Reshaping a nanobody against a RelA/SpoT domain protein

A glutamate on a loop, directly beside a phenylalanine on a strand, marked one side of the binding site on this bacterial RelA/SpoT domain-containing protein. The rest of the site mixed tyrosine-bearing helices with loops that offered proline rings, a glutamine and backbone groups for hydrogen bonding. Every structure and every verdict on binding here came from computation, with no experiment behind it.

Target sequence: MMSLREQYEDRYANNLVPAANALEAVINNYLKPFVRVDRVSARAKSVDRFIKKSNKLEGKKKKYTDPLNQIQDQIGARIITYYLSDVKRIEEKILPYFQPIEEKAVVPESNWEFGYFGKHFIMALPNEIIYSASDRDNLPEFFELQIKTLFQHAWAEAEHDLAYKPELGELDGGEMRKLAFTAAQAWGADEIFNELFLKKAAEGEK

Starting nanobody: QVQLQESGGGLVQAGGSLRLSCAASGSDISDLRVGWYRQAPGKQREFVAISRGKHIYYAGSVKGRFTISRDNAKNTVYLQMNSLEPEDTAVYYCNVWLPNGNYWGQGTQVTVSA

In silico complex, binder last:
């Protein structure tokens, strides 16, 4: 009857976008009393990205046999903090409310490479969003939460924008090295700022 | 308002099976999100299984071995655990997700010996 794309287009417009907006508001309101949170955003995964992910292979077989019920990041949220220690601090504040079902540290494949660094969670969608929805059977059970520093976010957004400009073609080895260097710079900035912040915070508390 | 009582834990040898029960009182859980979590000594509580209507999800480490199910007439949720391994040793908690909050049982100990 309806194709996967048509089913997701319907879910996207009628269920995911409203739920993402509600999730953003819930997270913002919950985090409002905490300092050094730069911003919160929540979004529904675009139709094109969902379809691309639904065709992903694991070995020679499709990874998802029922993508609408198996893909866990149809709704994604991001919390942007100032310092590395703030990532852990906000994580600890979120865990009692947004009980994770999965946690991943996303790092480059080898220890001598630099690229995307981040911490991702798969969380149960809040009860108030599920139970207030008009068609809660057409909502996913989970959302993806990313907690990042300003530097991790800035690097990720710039890298993402470059990946979406195919008119420049693929990066060659020298260009990939430059990109990795910018990731190392972001990593170094995080390390140094966090060290300095913690030193000053400890002195202020006595 | 809802109270949860887990039962069915115990000591079992590797390869064995146990069935955990979580009886709810104070509220009907038939259409609610219910789940199982576990916590091993010195570790954080981790997800095992969750059910809401036809939506059922398992942690990768237990998929294919554990089954969550319900008996709505008894207001009870179950966790059937097969092919148990020593790494499954933990206190198992059920929880129920209500619009006004999450409610947890006191837990039941499962110990799997080599």
């Amino acid at each position: 009857m309806m194709s996967l794309r048509e089913q997701y287009e319907d879910r996207y417009a009628n269920n995911l976008v409203p739920a993402a907006n509600a999730l953003e508001a819930v997270i913002n309101n919950y985090l409002k009393p905490f300092v050094r949170v730069d911003r919160v955003s929540a979004r529904a995964k675009s139709v094109d990205r969902f379809i691309k992910k639904s065709n992903k292979l694991e070995g020679k077989k499709k990874k998802y046999t029922d993508p609408l019920n198996q893909i866990q990041d149809q709704i994604g949220a991001r919390i942007i903090t100032y310092y590395l220690s703030d990532v852990k601090r906000i994580e600890e504040k979120i865990l009692p409310y947004f009980q994770p079902i999965e946690e991943k540290a996303v790092v480059p494949e080898s220890n001598w490479e630099f690229g995307y660094f981040g911490k991702h969670f798969i969380m149960a969608l809040p009860n108030e969003i599920i139970y207030s929805a008009s068609d809660r059977d057409n909502l996913p059970e989970f959302f993806e939460l990313q907690i990042k520093t300003l530097f991790q976010h800035a690097w990720a957004e710039a890298e993402h924008d470059l990946a979406y400009k195919p008119e420049l073609g693929e990066l060659d080895g020298g260009e990939m090295r430059k990109l990795a260097f910018t990731a190392a710079q972001a990593w170094g900035a995080d390390e140094i700022f966090n060290e300095l912040f913690l030193k000053k915070a400890a002195e202020g508390e006595k | 308002q809802v109270q949860l009582q887990e039962s069915g834990g115990g000591l079992v040898q590797a390869g064995g099976s146990l069935r955990l029960s979580c009886a709810a009182s104070g509220s009907d859980i038939s259409d609610l999100r219910v789940g199982w979590y576990r916590q091993a000594p010195g570790k954080q509580r981790e997800f095992v299984a969750i059910s809401r209507g036809k939506h059922i999800y398992y942690a990768g480490s237990v998929k294919g071995r554990f089954t969550i199910s319900r008996d709505n007439a008894k207001n009870t949720v179950y966790l059937q655990m097969n092919s148990l391994e020593p790494e499954d040793t933990a206190v198992y908690y059920c929880n129920v997700w209500l619009p006004n909050g999450n409610y947890w049982g006191q837990g039941t100990q499962v110990t799997v010996s080599a």

Residues were numbered sequentially along each chain, not by an antibody scheme. In the starting model, the binder's Arg33 in CDR1 and Arg52 in CDR2 formed salt bridges with that glutamate, target Glu141. Binder Ile50 and Tyr57 lay against target Phe142, framework Phe47 met target Ile101, and CDR3 gathered around target Asn127 and Tyr131. Each variant was made by changing the incumbent, the best binder up to that point, and was compared with it.

The first variant carried Pro99Lys and Asn102Leu in CDR3, and the modelled interface improved. Pro99 had rested on target Tyr131, whereas the lysine only grazed target Glu128. Position 102 exchanged a hydrogen bond to target Asn127 for leucine contacts with target Phe98 and Gln99. Covering that stretch with a nonpolar side chain plausibly helped, though neither change was tested alone. Both were carried forward.

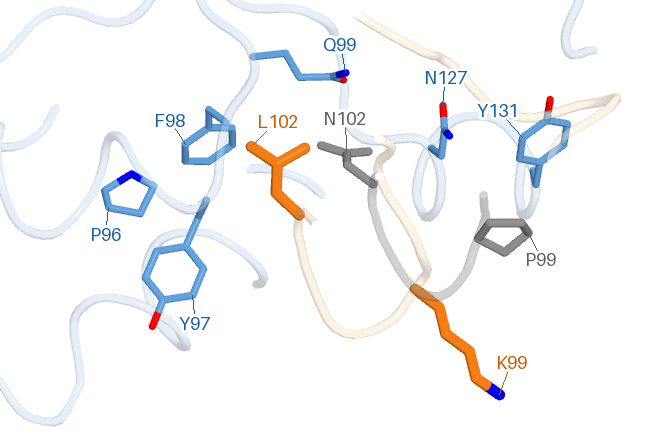
Asn102Leu and Pro99Lys near target Phe98, Gln99, Asn127 and Tyr131, with old side chains in gray, new ones in orange and target residues in blue. Dashes in these pictures mark polar contacts in a single prediction; some don't hold up in repeat predictions, and the text doesn't count them.

With Tyr57Ser in CDR2 and Trp97Phe and Leu102Gly in CDR3, the modelled interface deteriorated sharply, and no reliable placement emerged. Tyr57 had covered target Phe142, Trp97 had reached target Tyr30, Tyr97 and Asn127, and Leu102 had met target Phe98 and Gln99. Shrinking all three probably removed too much nonpolar surface at once.

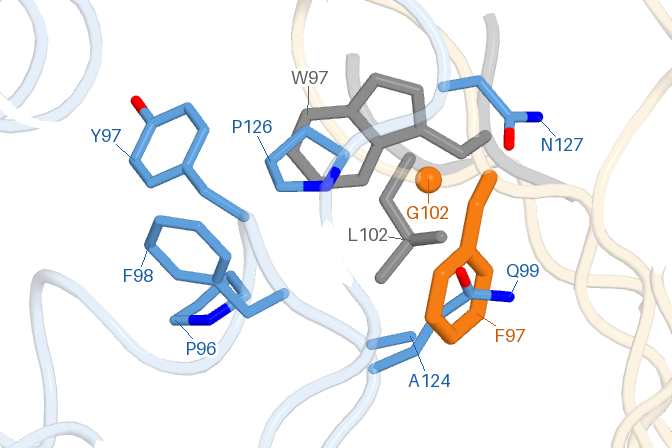
Trp97Phe and Leu102Gly, overlaid on the earlier pose, near target Tyr97, Phe98, Gln99 and Asn127.

Ile50Met in CDR2 and Asn95Asp in CDR3 gave a variant far inferior by the score. Methionine kept the isoleucine's contact with target Phe142 but lost the one with target Gln99, while aspartate still hydrogen-bonded to that glutamine. Binder Arg33 also came away from target Gln99 and Ala124, although Tyr37 and Trp97 gained contacts with the glutamine. A looser fit, or the cost of partly burying a charge, may have been responsible.

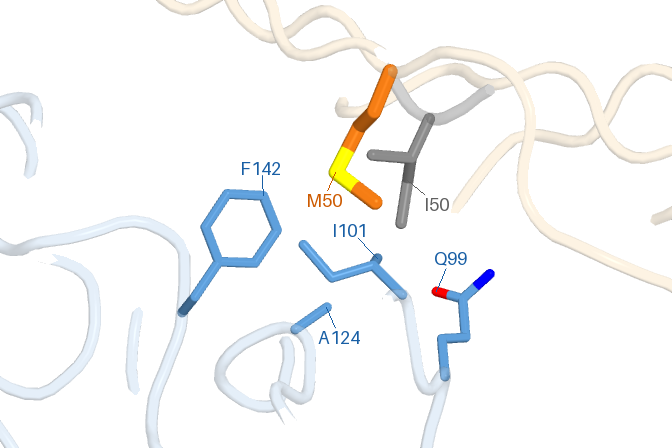
Ile50Met with target Gln99, Ile101, Ala124 and Phe142.

Next came Asp31His in CDR1 and Trp97Phe, which proved superior by the score. Position 31 kept its backbone hydrogen bond to target Tyr131 but no longer nestled against it. Phenylalanine retained the tryptophan's contact with target Tyr97 and gave up those with target Tyr30 and Asn127. These losses did not explain the gain, although removing an acid near an acidic stretch of the target may have helped. This variant became the incumbent.

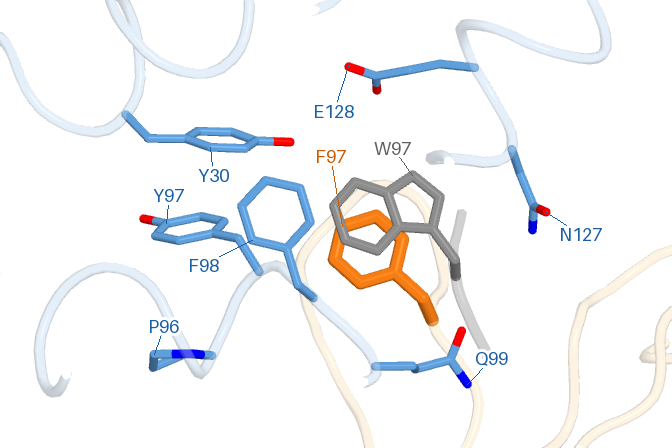
Trp97Phe among target Tyr30, Tyr97, Gln99 and Asn127.

Arg52Gly and Tyr57Ser, both in CDR2, made the modelled interface deteriorate severely. Arg52 had leaned on target Ile130 and paired with target Glu141, while Tyr57 had covered target Ile101 and Phe142 and hydrogen-bonded to target Gln72. The model could no longer position the binder with confidence, presumably because glycine and serine supplied neither the charge nor the reach.

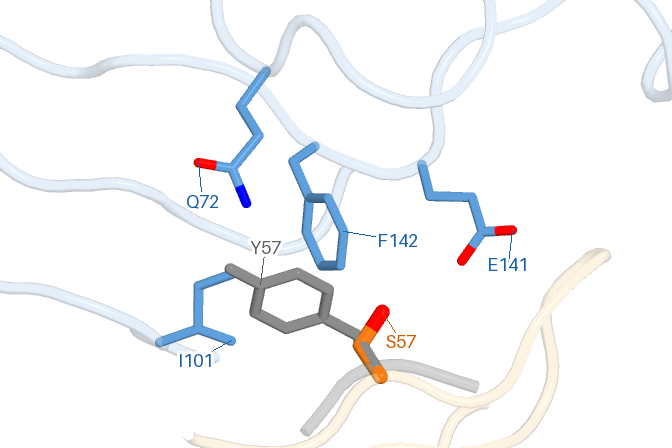
Tyr57Ser beside target Gln72, Ile101, Glu141 and Phe142.

The combination of Ile50Arg with the CDR3 changes Val96Ile and Phe97Arg was far inferior by the score, and its docking was uncertain. Ile50 had touched target Gln99 and Phe142, Val96 had brushed the same glutamine, and Phe97 had rested against target Tyr97. Long, charged arginines may have been hard to accommodate in these largely uncharged surroundings.

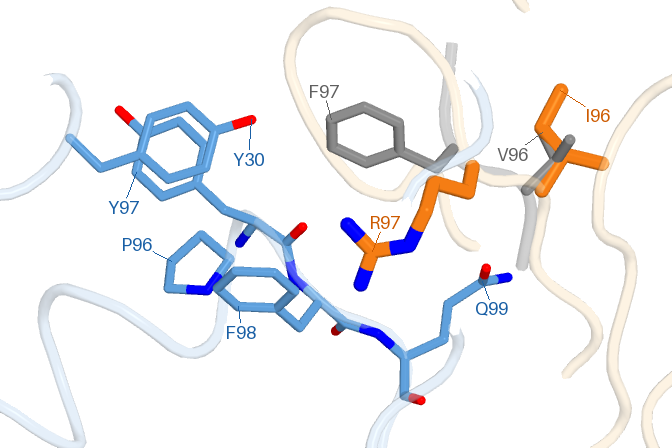
Phe97Arg and Val96Ile, overlaid on the earlier pose, near target Tyr30, Tyr97 and Gln99.

His55Tyr in CDR2, together with Tyr57Ser and Val96His, brought a large deterioration in the modelled interface. His55 had lain against target Glu141, but no trustworthy complex was predicted to show what tyrosine did there. Losing the Tyr57 ring over target Ile101 and Phe142 was again a suspect, as was putting a larger, polar residue at 96.

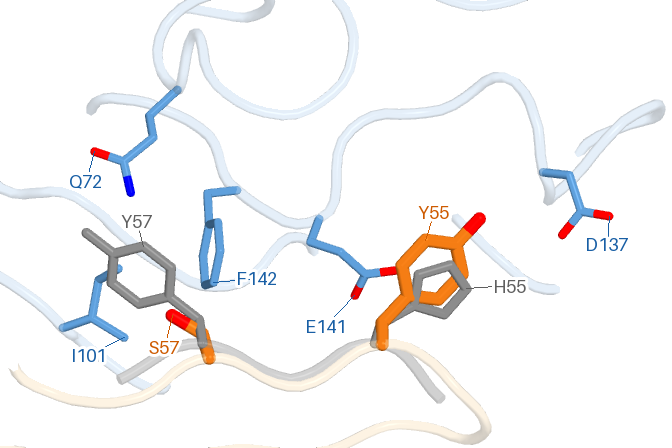
Tyr57Ser and His55Tyr near target Ile101, Asp137, Glu141 and Phe142.

A variant with His55Ser and Val96Asp was much inferior by the score. Serine still touched target Glu141, and position 96 went from skimming target Gln99 to a backbone hydrogen bond with target Asn127. The binder shifted: its Arg33 left target Gln99 for new bonds to target Asn127, Tyr131 and Glu141, and its framework Tyr37 lost a bond to the target Pro100 backbone. The new bonds apparently did not make up for leaving that loop.

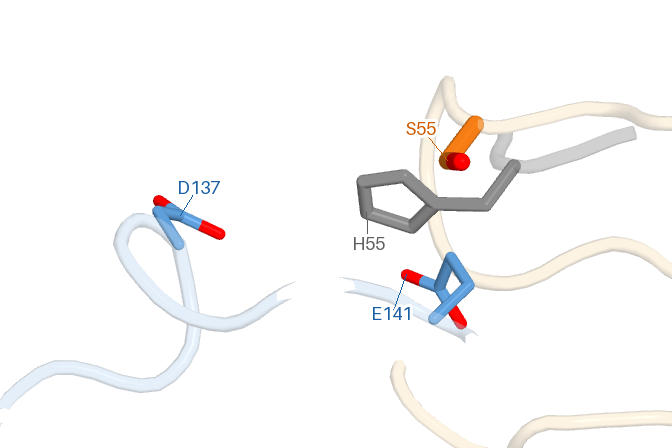
His55Ser beside target Asp137 and Glu141.

After Asn95Arg and Gly101Ser in CDR3, the modelled interface deteriorated greatly, leaving no dependable binding geometry. Asn95 had hydrogen-bonded to target Gln99, and arginine was probably too long to serve in the same space. Gly101 had made no consistent contact, so any effect of serine may have come through the shape of the loop.

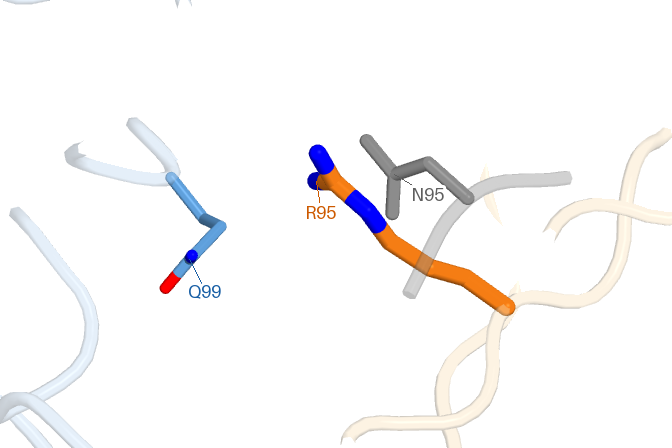
Asn95Arg next to target Gln99.

Gly35Lys, at the end of CDR1, was paired with Arg52Val, and the result was far inferior by the score. The binder found no convincing position. Gly35 had just reached target Gln99, so a lysine there may have crowded the glutamine. Valine, meanwhile, could not reproduce the arginine's salt bridge with target Glu141.

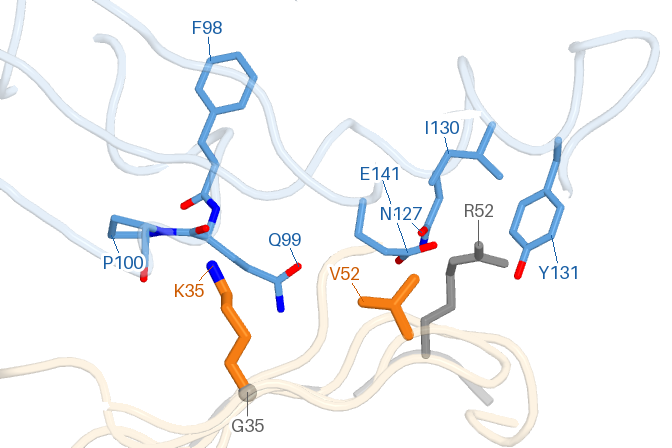
Arg52Val and Gly35Lys, overlaid on the earlier pose, near target Gln99, Ile130, Tyr131 and Glu141.

Under Gly35Tyr and Tyr57Arg, the modelled interface deteriorated markedly, and the predicted placement was unreliable. Tyrosine put a bulky ring where glycine had sat close to target Gln99, while arginine replaced the ring covering target Ile101 and Phe142 with a flexible cation. Either could have upset the fit.

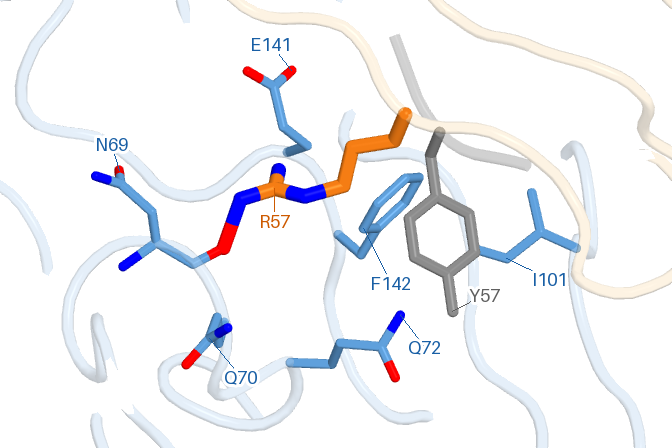
Tyr57Arg near target Gln72, Ile101, Glu141 and Phe142.

Ser30Asp, His55Lys and Phe97Gln changed one position in each CDR, and the modelled interface improved. Lys55 kept the histidine's contact with target Glu141 and added a salt bridge, as suited a fully charged amine. Gln97 left target Tyr97 to lie against target Gln99 and Pro126, its amide bonding to the target Asn127 backbone. Asp30 made only glancing contact with target Tyr131, where serine had made no steady one. Binder His31 gained contacts with target Asn127 and Tyr131, and binder Lys99 a backbone bond to target Tyr30, while Tyr57 lost its bond to target Gln72. The new polar pairings were the likeliest benefit, though none was isolated, and all three changes entered the incumbent.

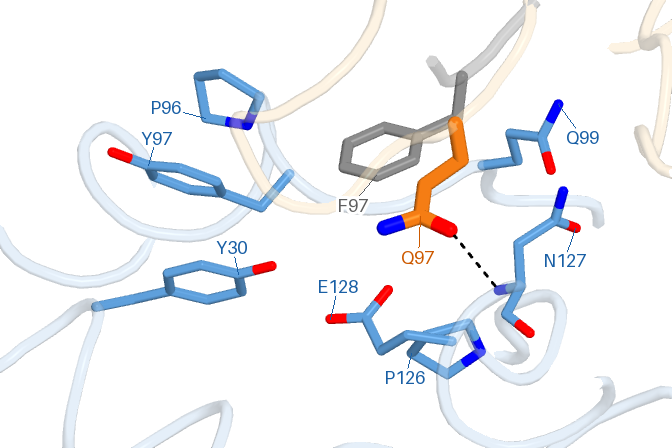
Phe97Gln among target Tyr97, Gln99, Pro126 and Asn127.

His31Ser with Leu102Trp was inferior by the score, and by a wide margin. Serine made a backbone bond to target Tyr131 but lost the histidine's packing there and its bond to target Asn127. Leu102 had lain along target Pro96, Tyr97 and Phe98, with a backbone-to-backbone hydrogen bond to the proline. Tryptophan added target Gln99 to that footprint but lost the bond. Binder Arg33, Tyr37 and Ile50 also lost contacts with target Gln99 or Pro100, suggesting that the larger ring disturbed the fit along this loop.

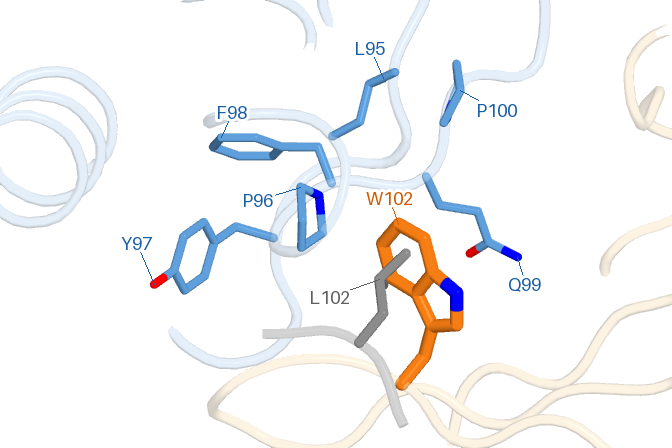
Leu102Trp against target Pro96, Tyr97, Phe98 and Gln99.

With Tyr57Val and Asn95Ser, the modelled interface deteriorated. Valine still met target Phe142, and serine bonded to target Gln99 through its backbone, where asparagine had used its side chain. The partners were preserved, but the shorter residues probably engaged them less fully.

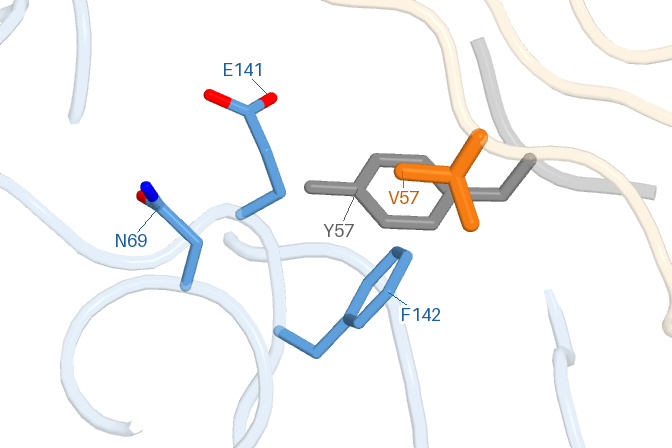
Tyr57Val near target Asn69, Glu141 and Phe142.

Leu32Tyr in CDR1, along with Lys55Asn, was inferior by the score. Tyrosine settled against target Asn127, which leucine had only brushed, but neighbouring His31 lost its hold on target Asn127 and Tyr131. Asn55 offered target Glu141 a neutral hydrogen bond in place of a salt bridge, consistent with a preference for positive charge there.

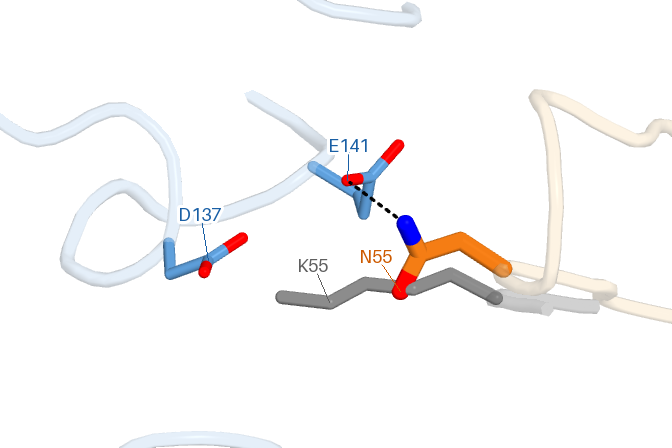
Lys55Asn beside target Asp137 and Glu141.

Tyr57Asn and Leu102Phe led the modelled interface to deteriorate steeply. Asparagine still touched target Phe142, though with a small polar group. Like tryptophan before it, Phe102 spread onto target Gln99 and lost the backbone bond to target Pro96. Binder Arg33 again lost its backbone bond to target Gln99, and His31 its bond to target Asn127. The repeated pattern suggested that an aromatic ring at 102 added contact at the expense of backbone alignment.

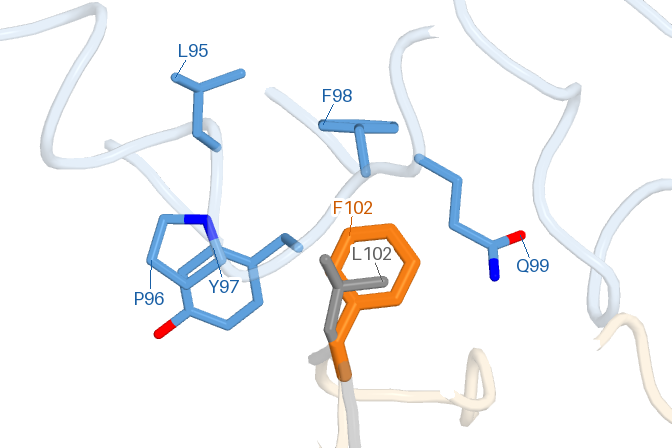
Leu102Phe against target Pro96, Tyr97, Phe98 and Gln99.

Arg52Gly combined with Tyr57Thr came out inferior by the score. Glycine scarcely reached target Glu141, giving up the arginine's salt bridge and its contacts with target Ile130 and Tyr131, while threonine stayed against target Phe142. The binder remained docked, unlike the earlier Arg52Gly variant, perhaps because Lys55 could now pair with the glutamate.

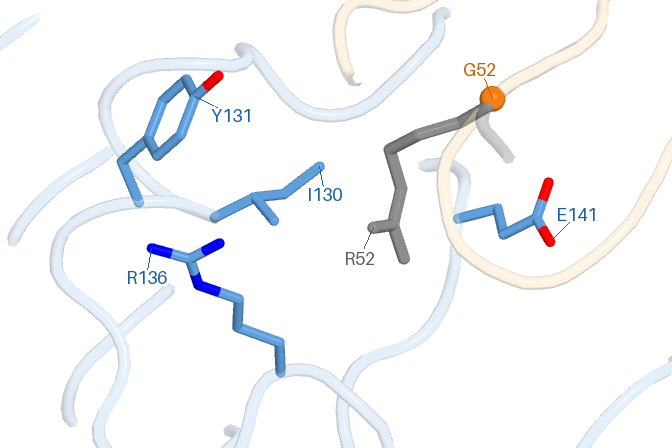
Arg52Gly near target Ile130, Tyr131, Arg136 and Glu141.

The best design overall was the incumbent established by Ser30Asp, His55Lys and Phe97Gln. Relative to the start it carried Ser30Asp, Asp31His, His55Lys, Trp97Gln, Pro99Lys and Asn102Leu. It was far superior by the score, and its interface was predicted with confidence.

Final nanobody: QVQLQESGGGLVQAGGSLRLSCAASGSDIDHLRVGWYRQAPGKQREFVAISRGKKIYYAGSVKGRFTISRDNAKNTVYLQMNSLEPEDTAVYYCNVQLKNGLYWGQGTQVTVSA

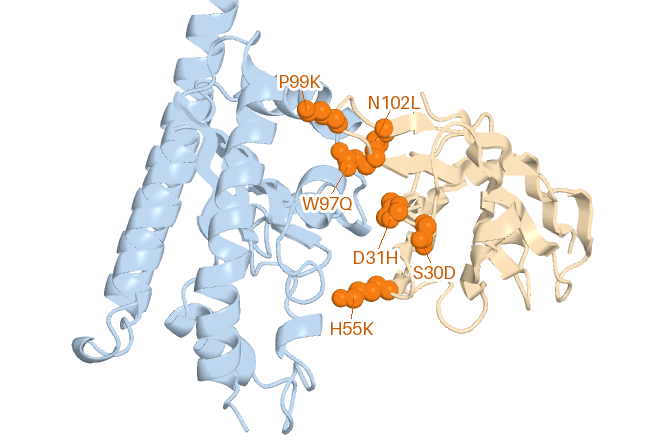
The whole final complex, with the target in pale blue, the binder in pale orange and side chains that differ from the start as orange spheres.

Because changes always came in groups, the lesson at each position remained an inference. The predictions favored positive charge around target Glu141, supplied by binder Arg33, Arg52 and Lys55, with nonpolar cover from Ile50 and Tyr57 on target Phe142 and from Phe47 on target Ile101. Along target Pro96 to Pro100, they favored a close fit secured by hydrogen bonds: Leu102 pairing backbones with target Pro96, Arg33 and Asn95 holding target Gln99, and Tyr37 bonding to the target Pro100 backbone. Near target Asn127 and Tyr131, they favored histidine at 31 and a neutral hydrogen-bonding glutamine at 97, where a large aromatic was not required.

The predictions disfavored every variant that replaced binder Tyr57, Arg52, Ile50, Asn95 or Val96. They also argued against bulk in place of Gly35, new charges close to target Gln99, and either glycine or an aromatic ring at 102, where a medium-sized aliphatic side chain fared best.